Target, the Streptomyces transcriptional regulator WhiB: MDWRARGLCLTEDPDLFFPIGGFNSGPAAIQTDEAKAVCRHCPVTRQCLAWAVDAGPVEGIWGGTTEGERRALRRRAVRASRATESAA

Starting antibody Fv, numbered sequentially along each chain: VH: EVQLVESGGGVVQPGGSLRLSCAASGFTFDKYKMSWIRQAPGKGLEWVSGINPKSTITYYRDSVKGRFTISRDNSRKTLYLQMNSLRAEDTAVYYCARDDKREGDYIPLAYWGQGTTVTVSS VL: DIVMTQTPLSLPVTPGEPASISCRSNQDLSFFGYYNYLEWYLQKPGQSPRLLIYKASNRASGVPDRFSGSGAGTDFTLRISRVEAEDVGVYYCMQSLRSPYTFGQGTKVDIK

Co-folded model of the target and the binder:
Amino acid sequence: MDWRARGLCLTEDPDLFFPIGGFNSGPAAIQTDEAKAVCRHCPVTRQCLAWAVDAGPVEGIWGGTTEGERRALRRRAVRASRATESAA
Amino acid sequence: EVQLVESGGGVVQPGGSLRLSCAASGFTFDKYKMSWIRQAPGKGLEWVSGINPKSTITYYRDSVKGRFTISRDNSRKTLYLQMNSLRAEDTAVYYCARDDKREGDYIPLAYWGQGTTVTVSS
Amino acid sequence: DIVMTQTPLSLPVTPGEPASISCRSNQDLSFFGYYNYLEWYLQKPGQSPRLLIYKASNRASGVPDRFSGSGAGTDFTLRISRVEAEDVGVYYCMQSLRSPYTFGQGTKVDIK
């Protein structure tokens, strides 16, 4: 069975996961926190995050993360991979 | 029985203000996202604004942002739309609508009121 | 904004015959790779809109089974298997994936 079927976001208003504006703005920050709270209790949070990071830049809150946070994760992975190659 | 009854419409000059109300009954009001949708005479439907159950998240179409304020009073089971700086293009029938959220399912704009008419003319 | 385009805008029908209405979005309406957030509404003359179909293919409570929805991604269809006289009115598709929610232009269904 597709792991997506267990996503808690499927029973929520999907708009919750698409905050408009900067993550530090008052309304967008509140919406982001509410979306992350859903993800924190989601049984498939890890699978969702892995998908979102691998899919490249995508809008929305996935796996408990913002797009900005996922960009940081990708940059960290690239730096780690380059460090390993240089040492070998 | 879910009932939504809009009121507060009327005729106003451009630049004026109106406050719309939507009285709700037959359900637990504070559990549902609510929206305002409008329909200009002879035209299609246009979503205007939405508000989550706790009033912590509000949504607006760009053309009304800064002029309209959605709010709700959960103790009075009433949804509001404060409309300021009204323009001719705001002339429409205004509907309130309720989402439905059941175990395992979410249904957008599942229930609609009968509408209240706003006319902006000089 | 997600733009919704309906075709046809006017649809004369004969009772007992099938009818179809197409709705196309300029963006993918799938959520989480799972549901498509596309709704269909009917507004009968002089009435407020009534939900027919939600999430592309789910019939709302009390909606006759002659109404069905299909499609995914950007292309969606509402089908009426046998049109009845009470089905006249304007049909709207709406995306509910994210704000601002947006409707198609409407399809006016009339008896020929």

All structures and outcomes here come from a prediction model rather than from measurement, and real binding may differ.

## Candidate 1: H:I57D/H:G104D

H: and L: mark the antibody's heavy and light chains; unprefixed residues belong to the target. H:I57, in CDR-H2, rests against Q31 and E34, while H:G104, in CDR-H3, grazes T11. With both changed to aspartate, the modelled interface deteriorates sharply, and the starting design remains the incumbent.

No reliable pose emerges, so the new contacts are unknown. Placing a carboxylate beside E34 may cause repulsion, but this candidate cannot separate the two mutations.

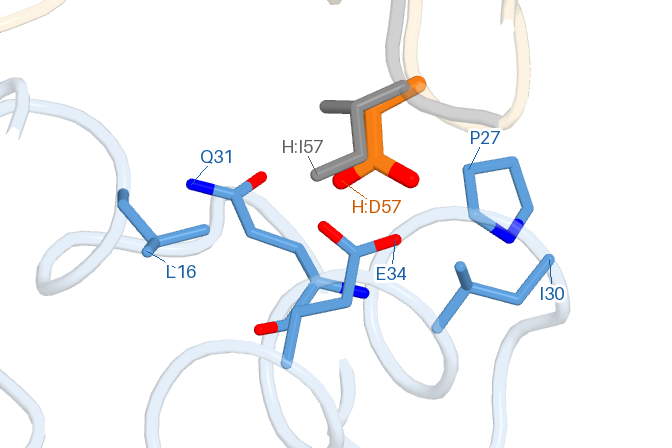
H:I57D overlaid on the earlier pose near Q31 and E34, with the old side chain gray, the new one orange and target residues blue. Here and below, any dashes link polar atoms that lie close in one sampled model; the description keeps to bonds found in a majority of the models.

## Candidate 2: L:Y37L

L:Y37, in CDR-L1, lies against P14. With leucine here, the modelled interface is about as good as before, and the incumbent stays.

Leucine keeps the P14 contact, suggesting that a nonpolar side chain can serve without an aromatic ring. Contacts gained elsewhere, including a hydrogen bond from L:Y35 to the L10 backbone, bring no net advantage.

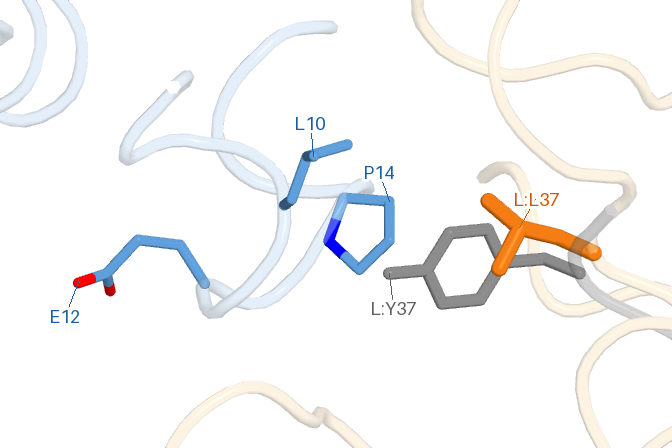
L:Y37L with L10, E12 and P14.

## Candidate 3: H:Y59F

This mutation removes the hydroxyl from H:Y59, a CDR-H2 residue that leans on D15. By the model, binding is about equally likely, and the tyrosine is retained.

Phenylalanine still meets D15, although the salt bridge from H:K33 to D15 disappears. The hydroxyl seems dispensable in this design.

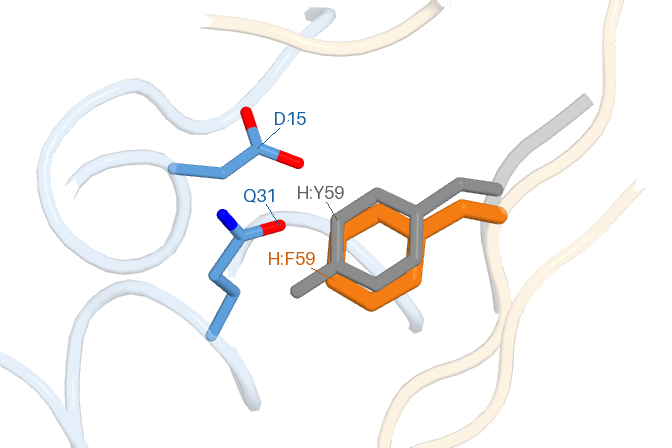
H:Y59F with D15 and Q31.

## Candidate 4: L:F32N

L:F32, in CDR-L1, nestles among W3, R4, G7, C9, L10, C48 and W62, and makes a backbone hydrogen bond with R4. The asparagine candidate is less likely to bind, by the model, and is dropped.

Asparagine preserves that bond and adds another to R4, but packs only against W62. A small polar amide probably cannot replace a ring buried in this largely hydrophobic pocket.

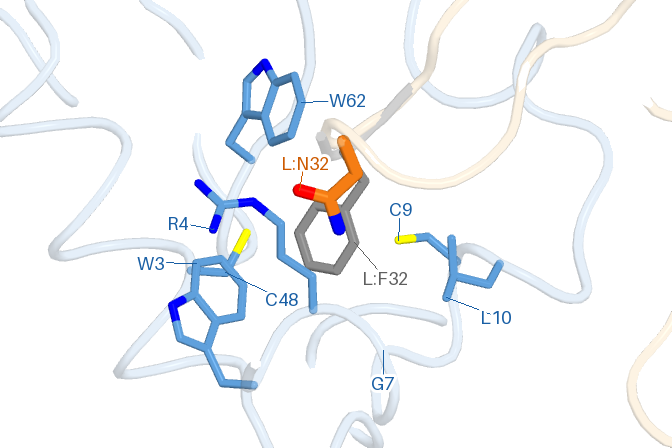
L:F32N with W3, R4, G7, C9, L10, C48 and W62.

## Candidate 5: H:D105G

H:D105, in CDR-H3, has no persistent contact with the target. When it becomes glycine, the modelled interface improves, and this candidate becomes the incumbent.

Glycine only brushes L10 and T11, so contacts do not explain the gain. Removing a negative charge near the acidic E12 and D13 may help, as may a more flexible loop.

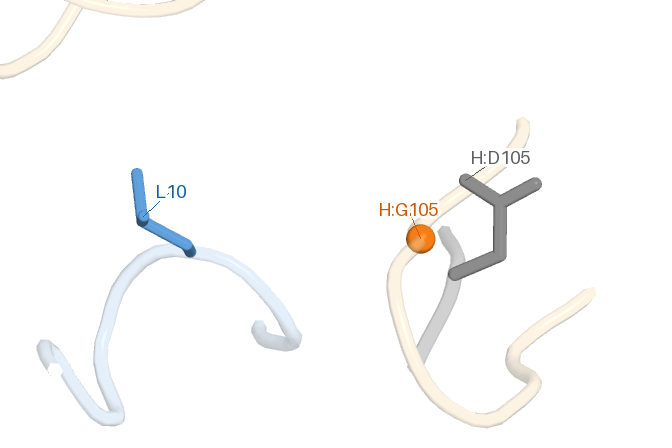
H:D105G with L10.

## Candidate 6: L:Y35Q/L:R98K

L:Y35, in CDR-L1, covers L10. L:R98, in CDR-L3, lies against F18 and forms a salt bridge with E59. Changing them to glutamine and lysine makes binding less likely, by the model, so neither is kept.

Both new residues retain the old partners. The contacts offer no clear explanation, and this pair alone cannot show which mutation is costly.

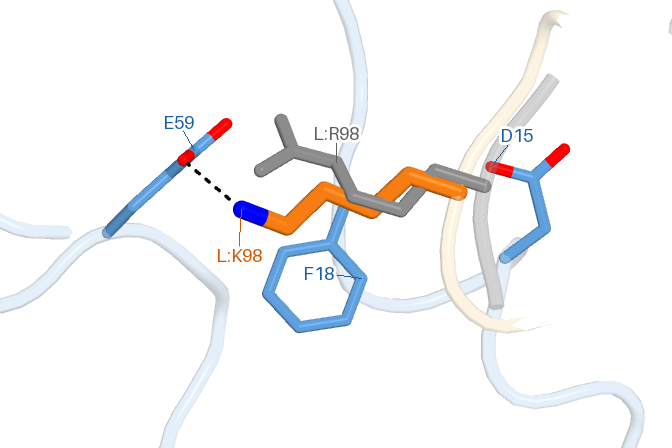
L:R98K with D15, F18 and E59.

## Candidate 7: L:G33F

L:G33, next to the pocket-filling L:F32, makes only glancing contact with R4. Phenylalanine takes its place, and the modelled interface deteriorates. The incumbent stands.

The new ring reaches W51, but L:F31 loses L10 and L:F32 loses its backbone bond to R4. Glycine may permit a loop shape that seats its aromatic neighbours well.

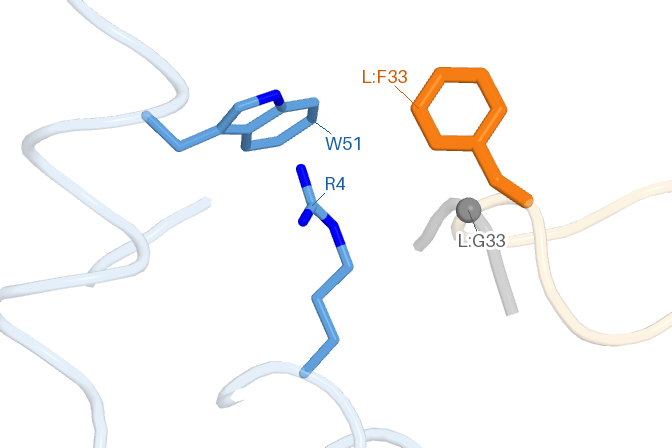
L:G33F with R4 and W51.

## Candidate 8: H:Y106G

In the incumbent, H:Y106 of CDR-H3 packs against E12 and D13. Cutting it back to glycine gives a candidate that the model finds less likely to bind, and it is set aside.

Glycine holds no lasting contact, and H:K101 shifts its salt bridge from E12 to D13. The tyrosine probably both covers target surface and helps organise the loop.

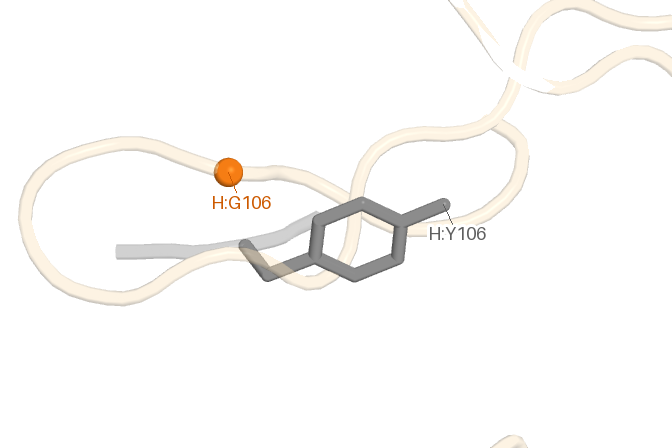
H:Y106G, with the old binder overlaid on the new pose and no target residue near enough to draw.

## Candidate 9: L:Y35Q

Now L:Y35, which sits on L10, becomes glutamine on its own. The modelled interface deteriorates, so tyrosine stays.

Glutamine still touches L10, but a flexible polar chain is presumably a poorer partner for leucine than a broad ring. This mutation is enough to account for the decline in candidate 6.

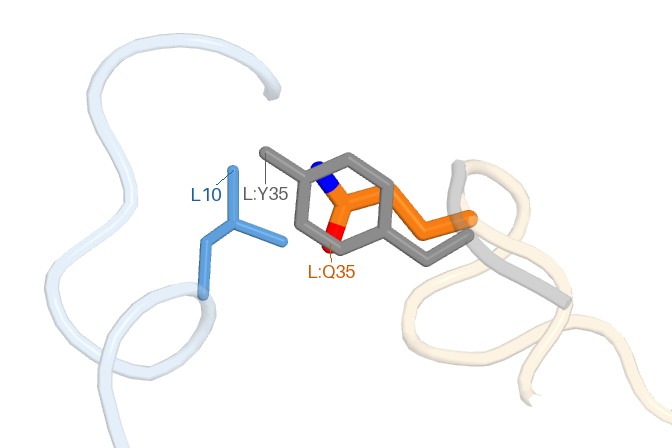
L:Y35Q with L10.

## Candidate 10: H:N52R/H:G104D

H:N52, in CDR-H2, is only marginally in contact with E34, as H:G104 is with T11. With arginine and aspartate respectively, the design is more likely to bind, by the model. Both mutations enter the new incumbent.

H:R52 forms a salt bridge with D13 and packs against L16, while H:D104 has no stable target contact. Nearby, H:I57 gains I30 and H:Y59 hydrogen-bonds to Q31. A long, positive side chain plausibly suits this acidic patch, although neither mutation is tested alone. The tolerance of H:G104D here also casts suspicion on H:I57D in candidate 1.

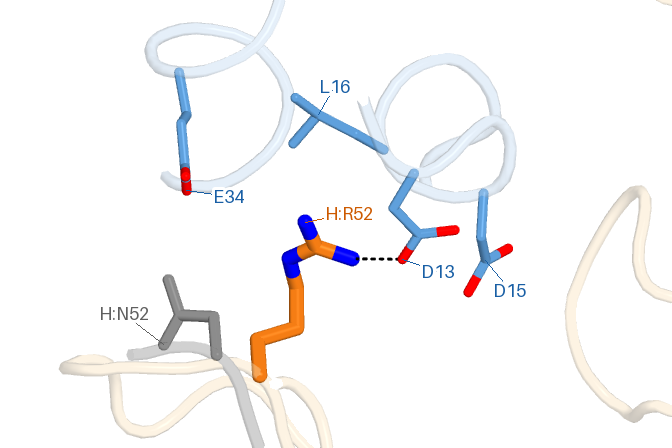
H:N52R with D13, D15, L16 and E34.

## Candidate 11: L:G33F/L:R98K

This pair replaces L:G33, at the fringe of R4, and L:R98, the partner of F18 and E59. The modelled interface deteriorates, leaving the incumbent in place.

Lysine maintains both interactions. Phenylalanine again finds W51, while L:F31 loses W62. The resemblance to candidate 7 points toward a disturbed CDR-L1.

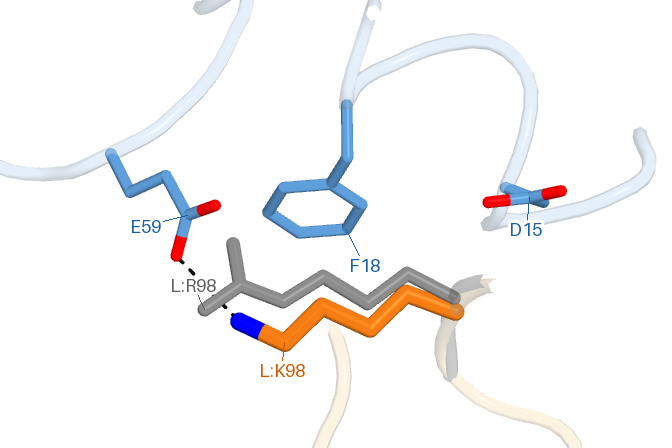
L:R98K with D15, F18 and E59.

## Candidate 12: L:S96A

L:S96, in CDR-L3, scarcely reaches P14. Swapping it for alanine improves the modelled interface, and the mutation is carried forward.

Alanine's contact with P14 is just as faint, though H:Y59 now packs against Q31. The local contacts leave the gain unexplained; a methyl group may simply suit the surroundings of a proline better than a hydroxyl.

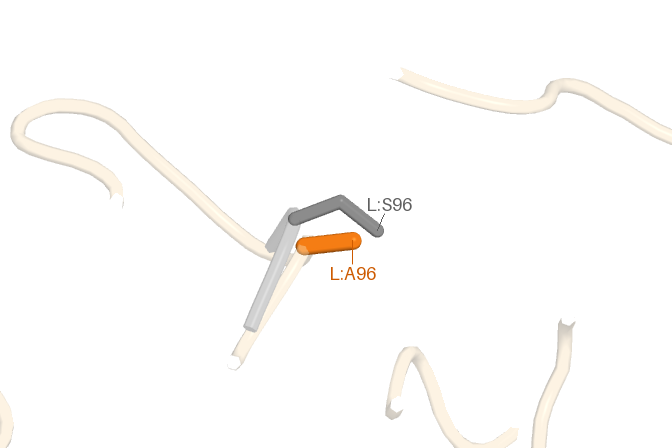
L:S96A, with no target residue near enough to draw.

## Candidate 13: L:R98K

L:R98, against F18 and paired with E59, now changes to lysine alone. The model rates binding about as likely as before, and the incumbent keeps its arginine.

Lysine reproduces both contacts, apparently because it too offers an aliphatic stem and a positive tip. This supports attributing the declines in candidates 6 and 11 to the accompanying mutations.

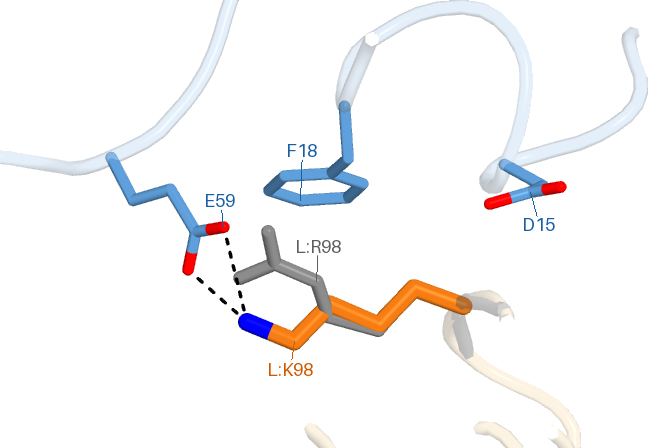
L:R98K with D15, F18 and E59.

## Candidate 14: L:Y37R

Arginine replaces L:Y37, the ring against P14. By the model, this candidate is far less likely to bind, and it is discarded.

Arginine still meets P14, but L:F32 loses G7 and L:L97 loses F18. Since leucine is tolerated here, the likely problem is a long, charged side chain in a nonpolar site. Positive charge does not suit every part of this target.

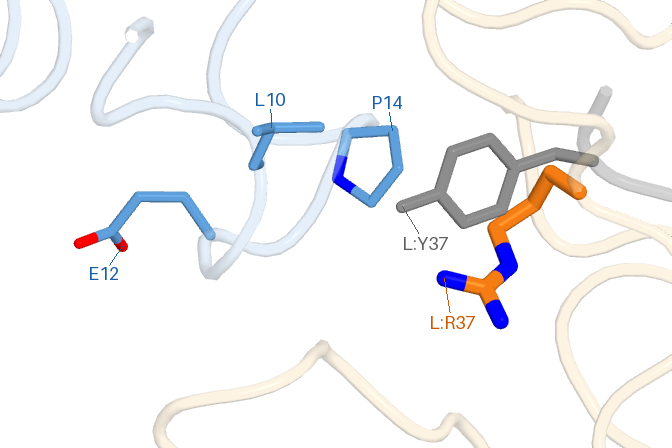
L:Y37R with L10, E12 and P14.

## Candidate 15: L:G33F

The phenylalanine mutation at L:G33, which skims R4, is applied alone to the current incumbent. The modelled interface deteriorates, and glycine remains.

The ring contacts both R4 and W51, yet L:F31 loses W62. Every candidate carrying this mutation costs L:F31 a contact, suggesting that the added bulk unsettles more valuable packing.

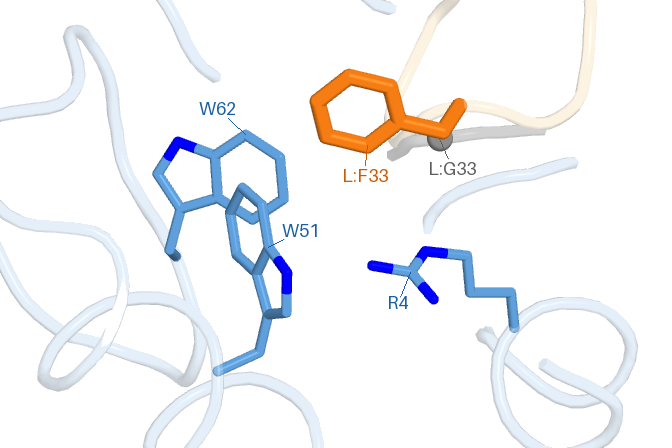
L:G33F with R4, W51 and W62.

## Candidate 16: H:K101H

H:K101, in CDR-H3, forms a salt bridge with E12. Histidine leaves the modelled interface roughly level with the incumbent's and is not adopted.

The shorter, mostly neutral side chain makes no sustained target contact. The E12 bridge therefore seems to contribute little, perhaps because water competes for both charges.

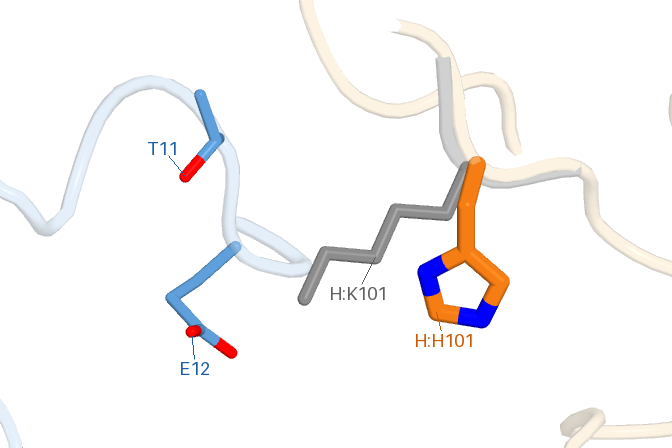
H:K101H with T11 and E12.

## What the target favors

The best design is candidate 12, carrying H:N52R/H:G104D/H:D105G/L:S96A. Its interface is confidently predicted, and by the model it is far more likely to bind than the starting antibody.

Final sequence: VH: EVQLVESGGGVVQPGGSLRLSCAASGFTFDKYKMSWIRQAPGKGLEWVSGIRPKSTITYYRDSVKGRFTISRDNSRKTLYLQMNSLRAEDTAVYYCARDDKREDGYIPLAYWGQGTTVTVSS VL: DIVMTQTPLSLPVTPGEPASISCRSNQDLSFFGYYNYLEWYLQKPGQSPRLLIYKASNRASGVPDRFSGSGAGTDFTLRISRVEAEDVGVYYCMQALRSPYTFGQGTKVDIK

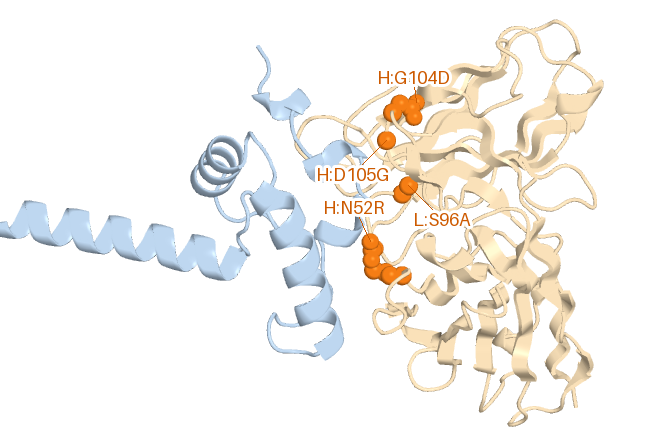
The final complex, with the target pale blue, the binder pale orange and side chains that differ from the start as orange spheres.

The predictions favor an aromatic CDR-L1 against WhiB's hydrophobic surface: L:F32 in the pocket lined by W3, L10, C48 and W62, L:F31 beside P14, F17 and F18, and L:Y35 on L10. L:G33 does better as glycine than as phenylalanine, and L:Y37 accepts tyrosine or leucine.

At the acidic patch, the favored design pairs H:K33 with D13 and D15 and H:R52 with D13, while L:L97 and L:S99 hydrogen-bond to D15. H:Y106 supplies a ring against E12, D13 and P14, and H:I57 packs on I30 and Q31. Either arginine or lysine can replace the other at L:R98, whereas the charge of H:K101 appears optional. Glycine and alanine are preferred at H:G105 and L:A96 respectively.

The predictions argue against polar replacements for L:F32 and L:Y35, arginine at L:Y37, bulk at L:G33, stripping the ring from H:Y106 and, less certainly, aspartate at H:I57.